Client: The target is a DUF2141 domain-containing protein from Haliscomenobacter, possibly just one domain of it: MNFLLIFLFPLFQTEQSGLLQVKVTNVQEHKGSIRMAVYNHEKSFPSESHSFRGGVLSLAPGIAHTLSCHNLPFGQYAIAVYQDLNNNGKMDKNGLGIPTEPYAFSNNVRVKWRSPRFGEAAFVFGQARQELVLSLKRWSEY

The starting design is a minibinder of 91 residues: SFFDDFEYPELRELFRQFFELLEGPGLSEEQKRELEREFDELLADFDREMARIERDAREDGEAARNAEARREEAAQEFFRNLRELLRRFQQ

Co-folded model of the target and the binder:
Amino acid sequence: MNFLLIFLFPLFQTEQSGLLQVKVTNVQEHKGSIRMAVYNHEKSFPSESHSFRGGVLSLAPGIAHTLSCHNLPFGQYAIAVYQDLNNNGKMDKNGLGIPTEPYAFSNNVRVKWRSPRFGEAAFVFGQARQELVLSLKRWSEY
Amino acid sequence: SFFDDFEYPELRELFRQFFELLEGPGLSEEQKRELEREFDELLADFDREMARIERDAREDGEAARNAEARREEAAQEFFRNLRELLRRFQQ
């Protein structure tokens, strides 16, 4: 007699969440803020106005360069960060439209003449605590 | 958004060529440093001209009315100079 094991583990159907910590390196010391945007689908990425979650870390002496996203549901995400050197709340660009502030995307994406696509920057978040390390670079360094 | 919103569509192809030269095998390291230096000079010249146009527009109403045309002219000069720079290093 074959028992087909048909059972649903309640844990597999329970929404889970955790702490995502984003450590940012290559930061200009004490200048402005680090701004982070977390995206959960392609259509929003990397729009500055349509992120799923955001974060701002004001820079000061002795401040660790880590941004935390608490109670983030498990799933697939992409992350953008930049150093807002003058605290104007947006990525500064020159008259040609070239970013003039340091920035990074998850997966260290190197797209030189277009914005990265969500799939290129996407990662799976599925642990109670997970850390990413993103290194800021100027446009010319990509 | 970053690159999809370039003010001038011509930049996509020019920057593609620029990065292909910098990252490709065709130039020596000294040539790559010189290419970068000359590009930085072109960008700095453009930024200075844009700042001059903005300053003039704040100080004079006729300059304000002419600012868009002057910005376009500065951009076209940047494109010409960048094309010439790339041509010199692609030979």
């Amino acid at each position: 007699m074959n028992f087909l094991l048909i059972f649903l583990f309640p844990l597999f159907q329970t929404e889970q969440s955790g702490l995502l910590q984003v450590k940012v390196t290559n930061v200009q010391e004490h200048k402005g803020s680090i701004r982070m945007a977390v995206y959960n689908h392609e259509k929003s990425f990397p729009s500055e106005s349509h992120s799923f979650r955001g974060g701002v870390l004001s820079l000061a002496p002795g401040i660790a360069h880590t941004l935390s996203c608490h109670n983030l549901p498990f799933g697939q995400y992409a992350i953008a960060v930049y150093q807002d050197l003058n605290n104007n709340g947006k990525m500064d660009k020159n008259g040609l439209g070239i970013p003039t502030e340091p920035y990074a995307f998850s997966n260290n994406v190197r797209v030189k003449w277009r914005s990265p696509r969500f799939g290129e920057a996407a990662f799976v978040f599925g642990q109670a605590r997970q850390e990413l390390v993103l290194s800021l670079k100027r446009w010319s360094e990509y | 958004s970053f690159f999809d919103d370039f003010e001038y569509p011509e930049l996509r192809e020019l920057f593609r060529q620029f990065f292909e030269l910098l990252e490709g095998p065709g130039l020596s390291e000294e040539q790559k440093r010189e290419l970068e230096r000359e590009f930085d000079e072109l960008l700095a010249d453009f930024d200075r001209e844009m700042a001059r146009i903005e300053r003039d527009a704040r100080e004079d109403g006729e300059a304000a009315r002419n600012a868009e045309a002057r910005r376009e002219e500065a951009a076209q000069e940047f494109f010409r100079n960048l094309r010439e720079l790339l041509r010199r290093f692609q030979q």

How does it sit on the target?

Consultant: The binder has an opening loop and three helices, but its placement on the target is uncertain. Every structure and binding effect we discuss is computed rather than measured. Each candidate is compared with the template, meaning the best design so far.

Client: I would like to know whether mutating phenylalanine 78 to valine is expected to keep, gain or lose binding.

Consultant: It is likely to lose binding. Valine puts a smaller side chain, less suited to a helix, into the binder's third helix. Neither version docks reliably, so contacts cannot explain the loss. Phe78 stays.

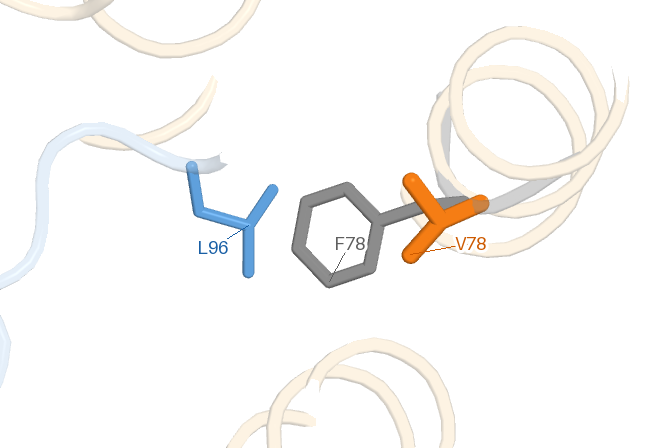
Phenylalanine 78 to valine near target Leu96, with the old binder laid onto the new pose, the old side chain gray, the new one orange and the target blue. Here and below, any dashes link polar atoms that lie close in one sampled model; the discussion ignores those that don't recur across predictions.

Client: Does serine 1 to glutamine compromise recognition of the target?

Consultant: No, predicted recognition improves, and this becomes the template. The binder now takes a definite position, with Gln1, at the tip of its opening loop, resting against target Ser47 and making a backbone hydrogen bond with target Lys93. The longer side chain may help seat the loop, though there are no reliable earlier contacts for comparison.

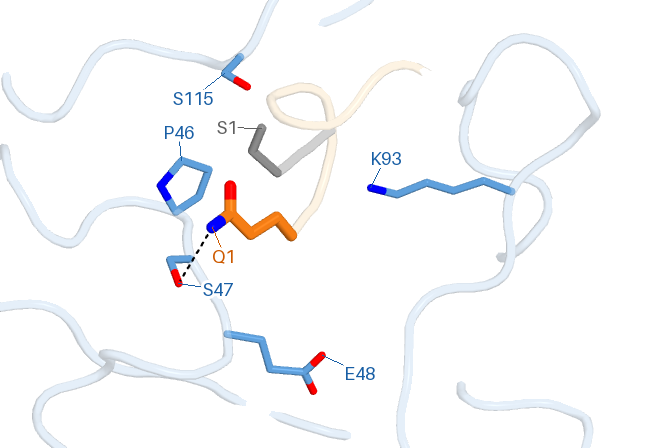
Serine 1 to glutamine, with target Pro46, Ser47, Glu48, Lys93 and Ser115.

Client: What consequence does aspartate 47 to alanine have for binding?

Consultant: Modelled binding becomes much weaker. Asp47, in the binder's second helix, only brushes target Asn94, yet with alanine the binder's placement becomes uncertain. The carboxylate may offer that amide a polar partner, which a methyl group cannot, but so light a contact hardly explains so large a loss.

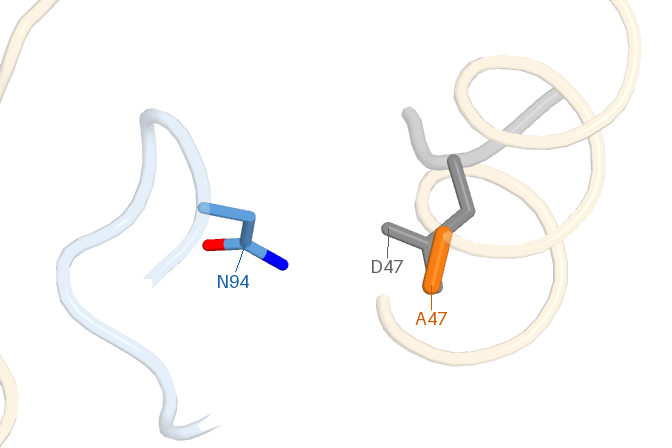
Aspartate 47 to alanine beside target Asn94.

Client: Identify the impact of phenylalanine 3 to leucine on binding strength.

Consultant: Predicted strength decreases. In the binder's opening loop, Phe3 nestles against target Pro99, Val111, Arg114 and Trp139, whereas the leucine candidate finds no dependable position. Leucine is also hydrophobic, so this site seems to need more, perhaps the broad face of a ring.

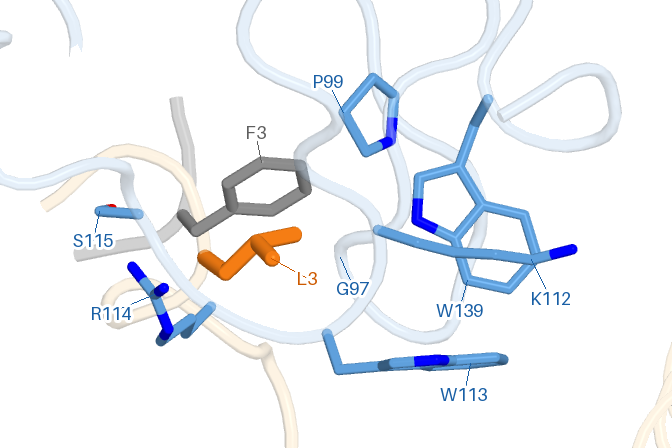
Phenylalanine 3 to leucine among target Pro99, Arg114 and Trp139.

Client: Should I expect tyrosine 8 to phenylalanine to keep, gain or lose binding?

Consultant: Expect it to lose a great deal. Binder Tyr8, another loop residue, just grazes target Gly95, and without its hydroxyl the complex is no longer well defined. That group might support the loop's shape or favor a partly exposed position, but the contacts leave the cause open.

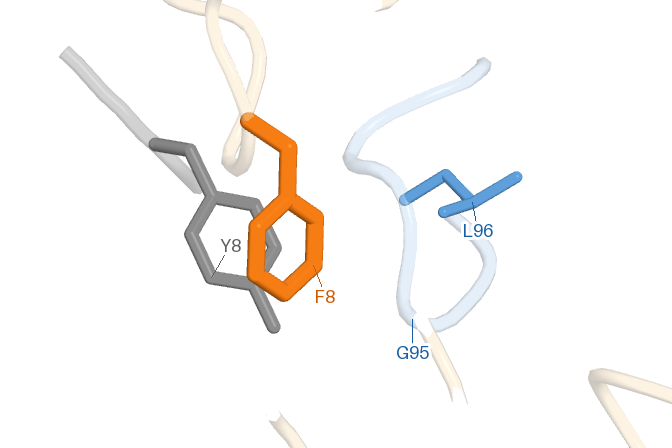
Tyrosine 8 to phenylalanine near target Gly95 and Leu96.

Client: Is recognition compromised by phenylalanine 3 to methionine?

Consultant: Yes, it is predicted to suffer. The ring's packing against target Pro99, Val111, Arg114 and Trp139 again gives way to an uncertain placement. Methionine adapts its shape more readily than leucine, but flexibility apparently cannot replace a flat, rigid surface.

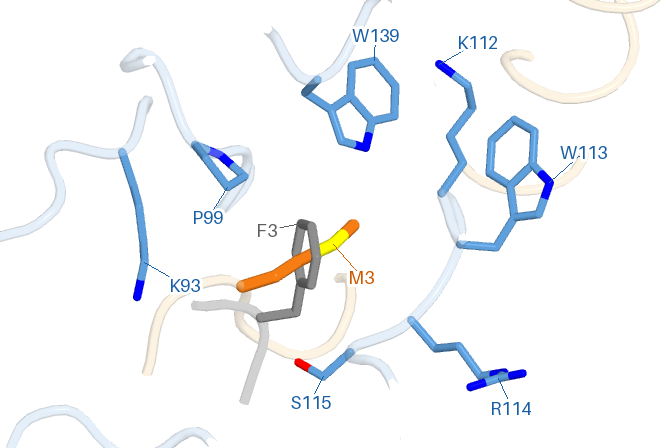
Phenylalanine 3 to methionine, with target Pro99, Trp113, Arg114 and Trp139.

Client: What does phenylalanine 2 to asparagine do to binding?

Consultant: Computed binding becomes far weaker. In the template's loop, Phe2 lies against target Met91, Tyr103 and Phe105 and shares a backbone hydrogen bond with target Lys93. With asparagine, no clear docking emerges. A small polar amide is probably poor cover for this hydrophobic patch, whose aromatic residues sit on the target's strands.

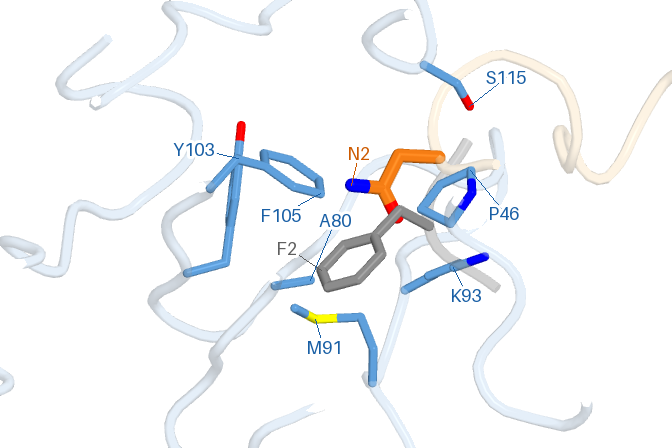
Phenylalanine 2 to asparagine, laid onto the earlier design's pose, with target Met91, Lys93, Tyr103 and Phe105.

Client: How does phenylalanine 3 to aspartate affect binding strength?

Consultant: Expected strength decreases sharply, and the binder has no settled position. Target Arg114 might look like a partner for an acid, but the ring also meets target Pro99, Val111 and Trp139. Aspartate presumably gives up that packing and adds the cost of burying a charge, which would explain why it fares worse than leucine or methionine. Phe3 stays.

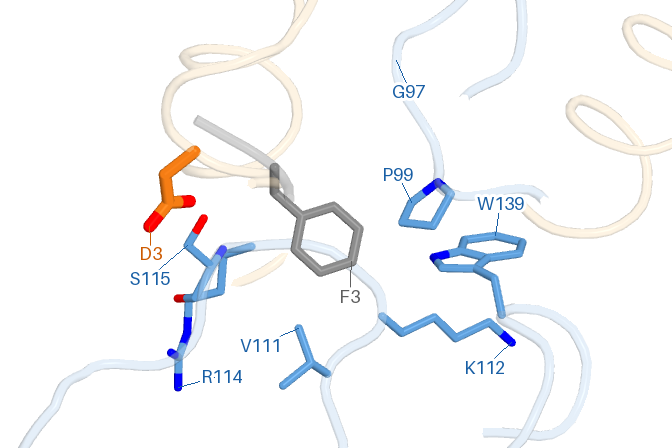
Phenylalanine 3 to aspartate, laid onto the earlier design's pose, with target Pro99, Val111, Arg114 and Trp139.

Client: Is phenylalanine 39 to tyrosine likely to keep, gain or lose binding?

Consultant: It is predicted to lose binding heavily. Phe39, in the binder's second helix, has only glancing contact with target Trp139, and the tyrosine candidate cannot be placed reliably. The added hydroxyl may be unwelcome in nonpolar surroundings, although that faint contact does not account for the result.

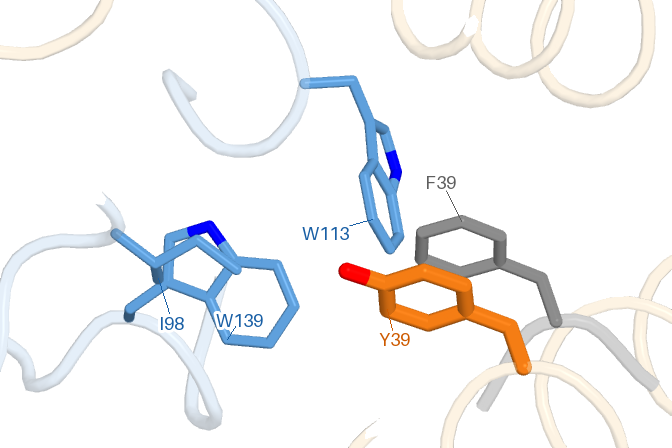
Phenylalanine 39 to tyrosine near target Ile98, Trp113 and Trp139.

Client: Does aspartate 4 to leucine compromise recognition?

Consultant: No, modelled recognition is about the same. Asp4 in the binder's loop skims target Ser115, while leucine leans on target Pro99 and Arg114. Binder Phe3 gains target Phe105, and binder Leu22 reaches target Trp113. However, Phe3 leaves target Arg114 and Trp139, and binder Phe2 loses its backbone bond to target Lys93. The exchanges seem to cancel, and the template keeps Asp4.

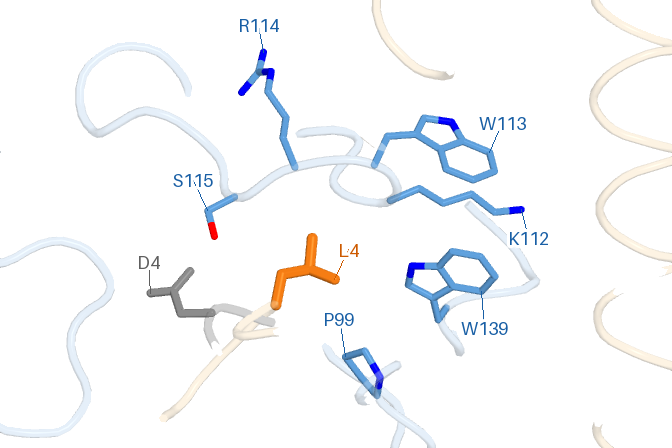
Aspartate 4 to leucine, with the old binder laid onto the new pose, near target Pro99, Arg114 and Ser115.

Client: What follows for binding from methionine 50 to glutamate?

Consultant: Predicted binding becomes much stronger. Met50, in the binder's second helix, scarcely reaches target Gly95, whereas glutamate forms a hydrogen bond to that residue's backbone. Glycine leaves its backbone accessible and a carboxylate is a good acceptor, so the bond plausibly secures this target loop. Binder Arg12 also gains contact with target Trp113. Glu50 joins Gln1 in the template.

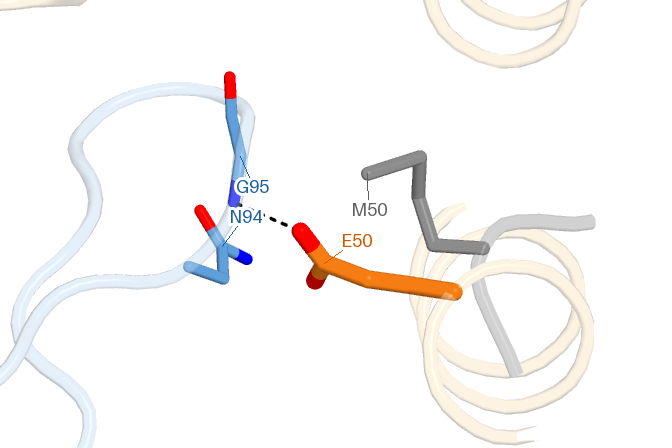
Methionine 50 to glutamate beside target Asn94 and Gly95.

Client: Describe the impact of phenylalanine 19 to tryptophan on binding strength.

Consultant: Computed strength decreases. Phe19, in the binder's first helix, touches target Lys112, Trp113 and Trp139. Tryptophan retains only Trp113, and binder Arg12 loses its own contact with that residue. The larger ring seems to fit less well, reaching fewer partners despite its extra surface.

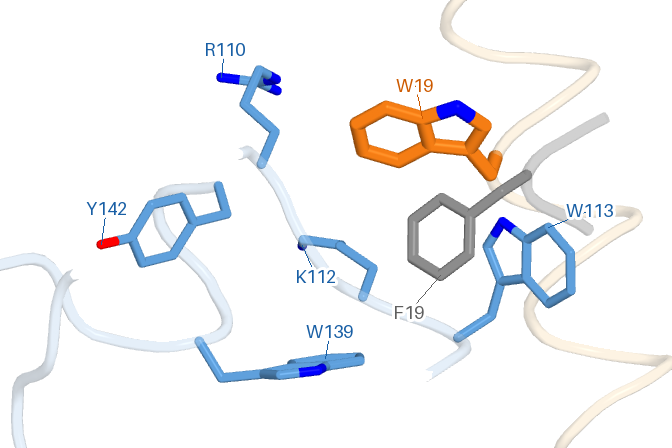
Phenylalanine 19 to tryptophan among target Lys112, Trp113 and Trp139.

Client: Would alanine 75 to glutamate be expected to keep, gain or lose binding?

Consultant: It is likely to lose binding. Ala75, in the binder's third helix, lies at the fringe of target Leu96, and glutamate merely brushes target Gly95 and Leu96, forming no hydrogen bond. Binder Phe3 trades target Arg114 and Trp139 for Phe105, while binder Phe18 and Leu22 replace Arg12 against target Trp113. An unpaired charge beside a leucine may be the cost, or the rearrangement may be. Ala75 stays.

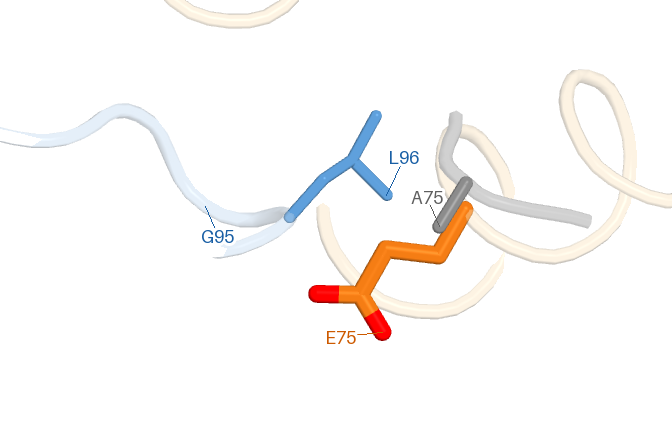
Alanine 75 to glutamate near target Gly95 and Leu96.

Client: Does phenylalanine 19 to glutamate compromise recognition?

Consultant: No, recognition is predicted to improve, and Glu19 enters the template. It gives up the ring's contacts with target Lys112 and Trp139, keeps Trp113, and both lies against Arg114 and forms a salt bridge with it. Binder Phe18, Leu22 and Phe39 close around target Trp113 as binder Arg12 leaves it. Meanwhile, binder Gln1 loses target Ser47, and binder Phe3 loses target Trp139. Given the tryptophan result, charge pairing appears more useful here than aromatic bulk.

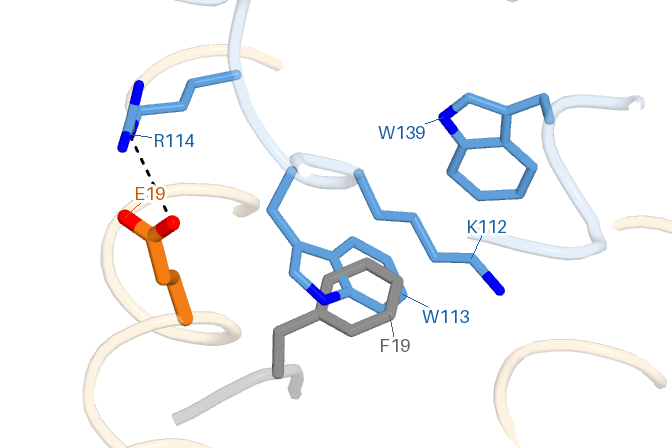
Phenylalanine 19 to glutamate, with target Lys112, Trp113, Arg114 and Trp139.

Client: What consequence does changing glutamine 1 to serine have in this template?

Consultant: Essentially none; expected binding is about level. Binder Gln1 here touches target Glu48 and bonds backbone to backbone with target Met91. Serine instead touches target Ser47, and both it and binder Phe2 make backbone hydrogen bonds with target Lys93. The loop seems to have comparable ways to sit, and Gln1 stays.

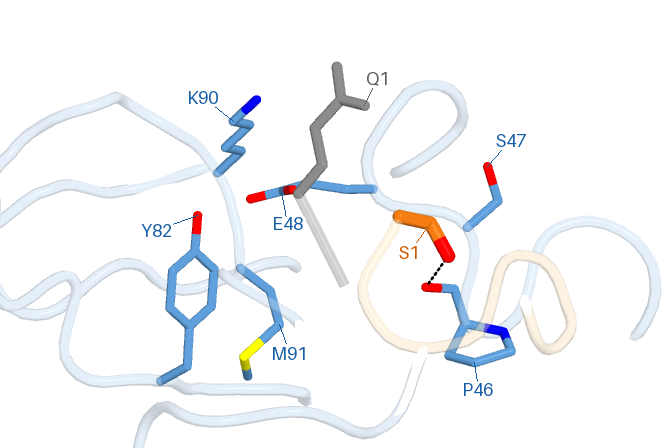
Glutamine 1 to serine near target Ser47, Glu48 and Met91.

Client: Identify the effect of phenylalanine 18 to methionine on binding strength.

Consultant: Modelled strength increases, so Met18 is carried forward. Both side chains reach from the binder's first helix to target Trp113. Elsewhere, binder Phe3 regains target Trp139, while binder Tyr8 loses its packing against target Leu96. A flexible chain may fit around the tryptophan more easily and let the loop settle, though the contacts do not establish that.

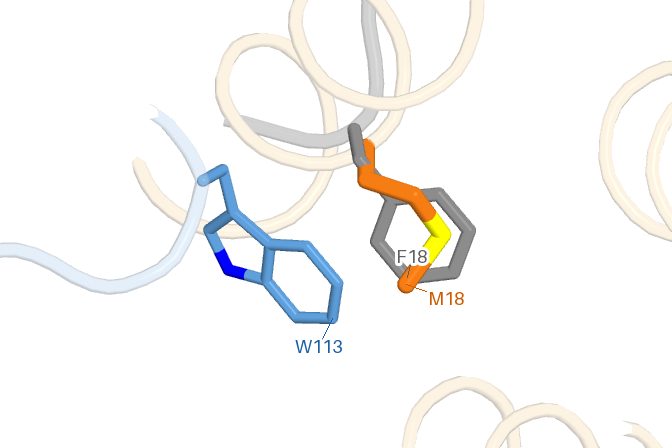
Phenylalanine 18 to methionine beside target Trp113.

Client: With Met18 present, is glutamine 1 to serine expected to keep, gain or lose binding?

Consultant: It is likely to keep it, and the template is unchanged. Binder Gln1 now hydrogen bonds to the backbone of target Phe45 and rests on target Pro46 and Ser115. Serine replaces these with a backbone bond to target Lys93. Glutamine's early advantage apparently fades once other positions help hold the binder in place.

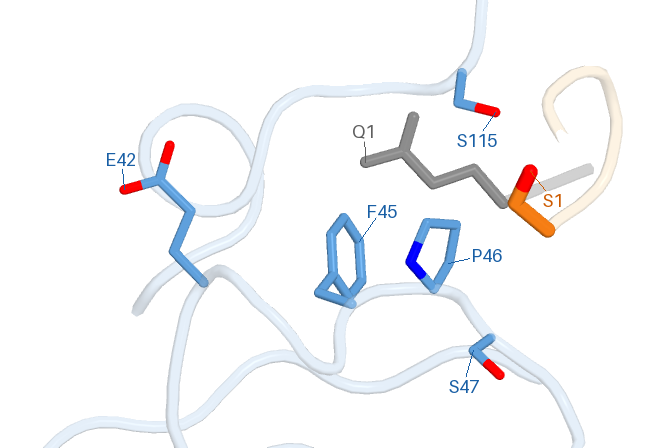
Glutamine 1 to serine, with target Phe45, Pro46 and Ser115.

Client: Which design comes out best overall?

Consultant: The one combining serine 1 to glutamine, phenylalanine 18 to methionine, phenylalanine 19 to glutamate and methionine 50 to glutamate. Its predicted binding is far better than the starting design's, with a confidently modelled interface. Its sequence is: QFFDDFEYPELRELFRQMEELLEGPGLSEEQKRELEREFDELLADFDREEARIERDAREDGEAARNAEARREEAAQEFFRNLRELLRRFQQ

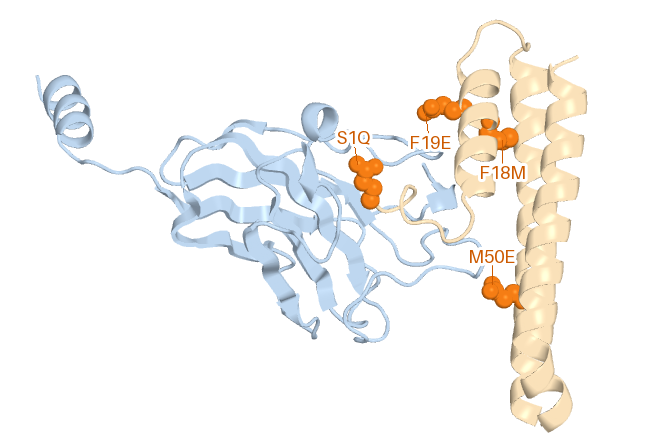
The whole final complex, with the target pale blue, the binder pale orange and the side chains that differ from the start as orange spheres.

Client: What does this target want from a binder?

Consultant: The predictions favor a hydrophobic interface with well-placed polar partners. Aromatic rings anchor the binder's opening loop, with Phe2 against target Met91, Pro99, Tyr103 and Phe105, and Phe3 against target Lys112 through Ser115 and Trp139. Binder Phe15, Met18, Leu22 and Phe39 surround target Trp113. Binder Leu11, Phe46, Phe78 and Phe79 cover target Leu96, and binder Leu43 meets target Ile98 and Trp139, though several of these roles rest on contacts alone.

Acidic side chains are favored where they have a partner: binder Glu19 with target Arg114, binder Asp47 with target Asn94, and binder Glu50 with the backbone of target Gly95. With these in place, binder position 1 accepts glutamine or serine.

On the binder, the predictions argue against replacing the rings at 2 and 3, shrinking Phe78 to valine, trimming Asp47 to alanine, enlarging position 19 to tryptophan or putting an unpaired acid at 75. They also favor keeping the hydroxyl on Tyr8 and leaving it off Phe39, so light contact with the target does not make a position safe to change.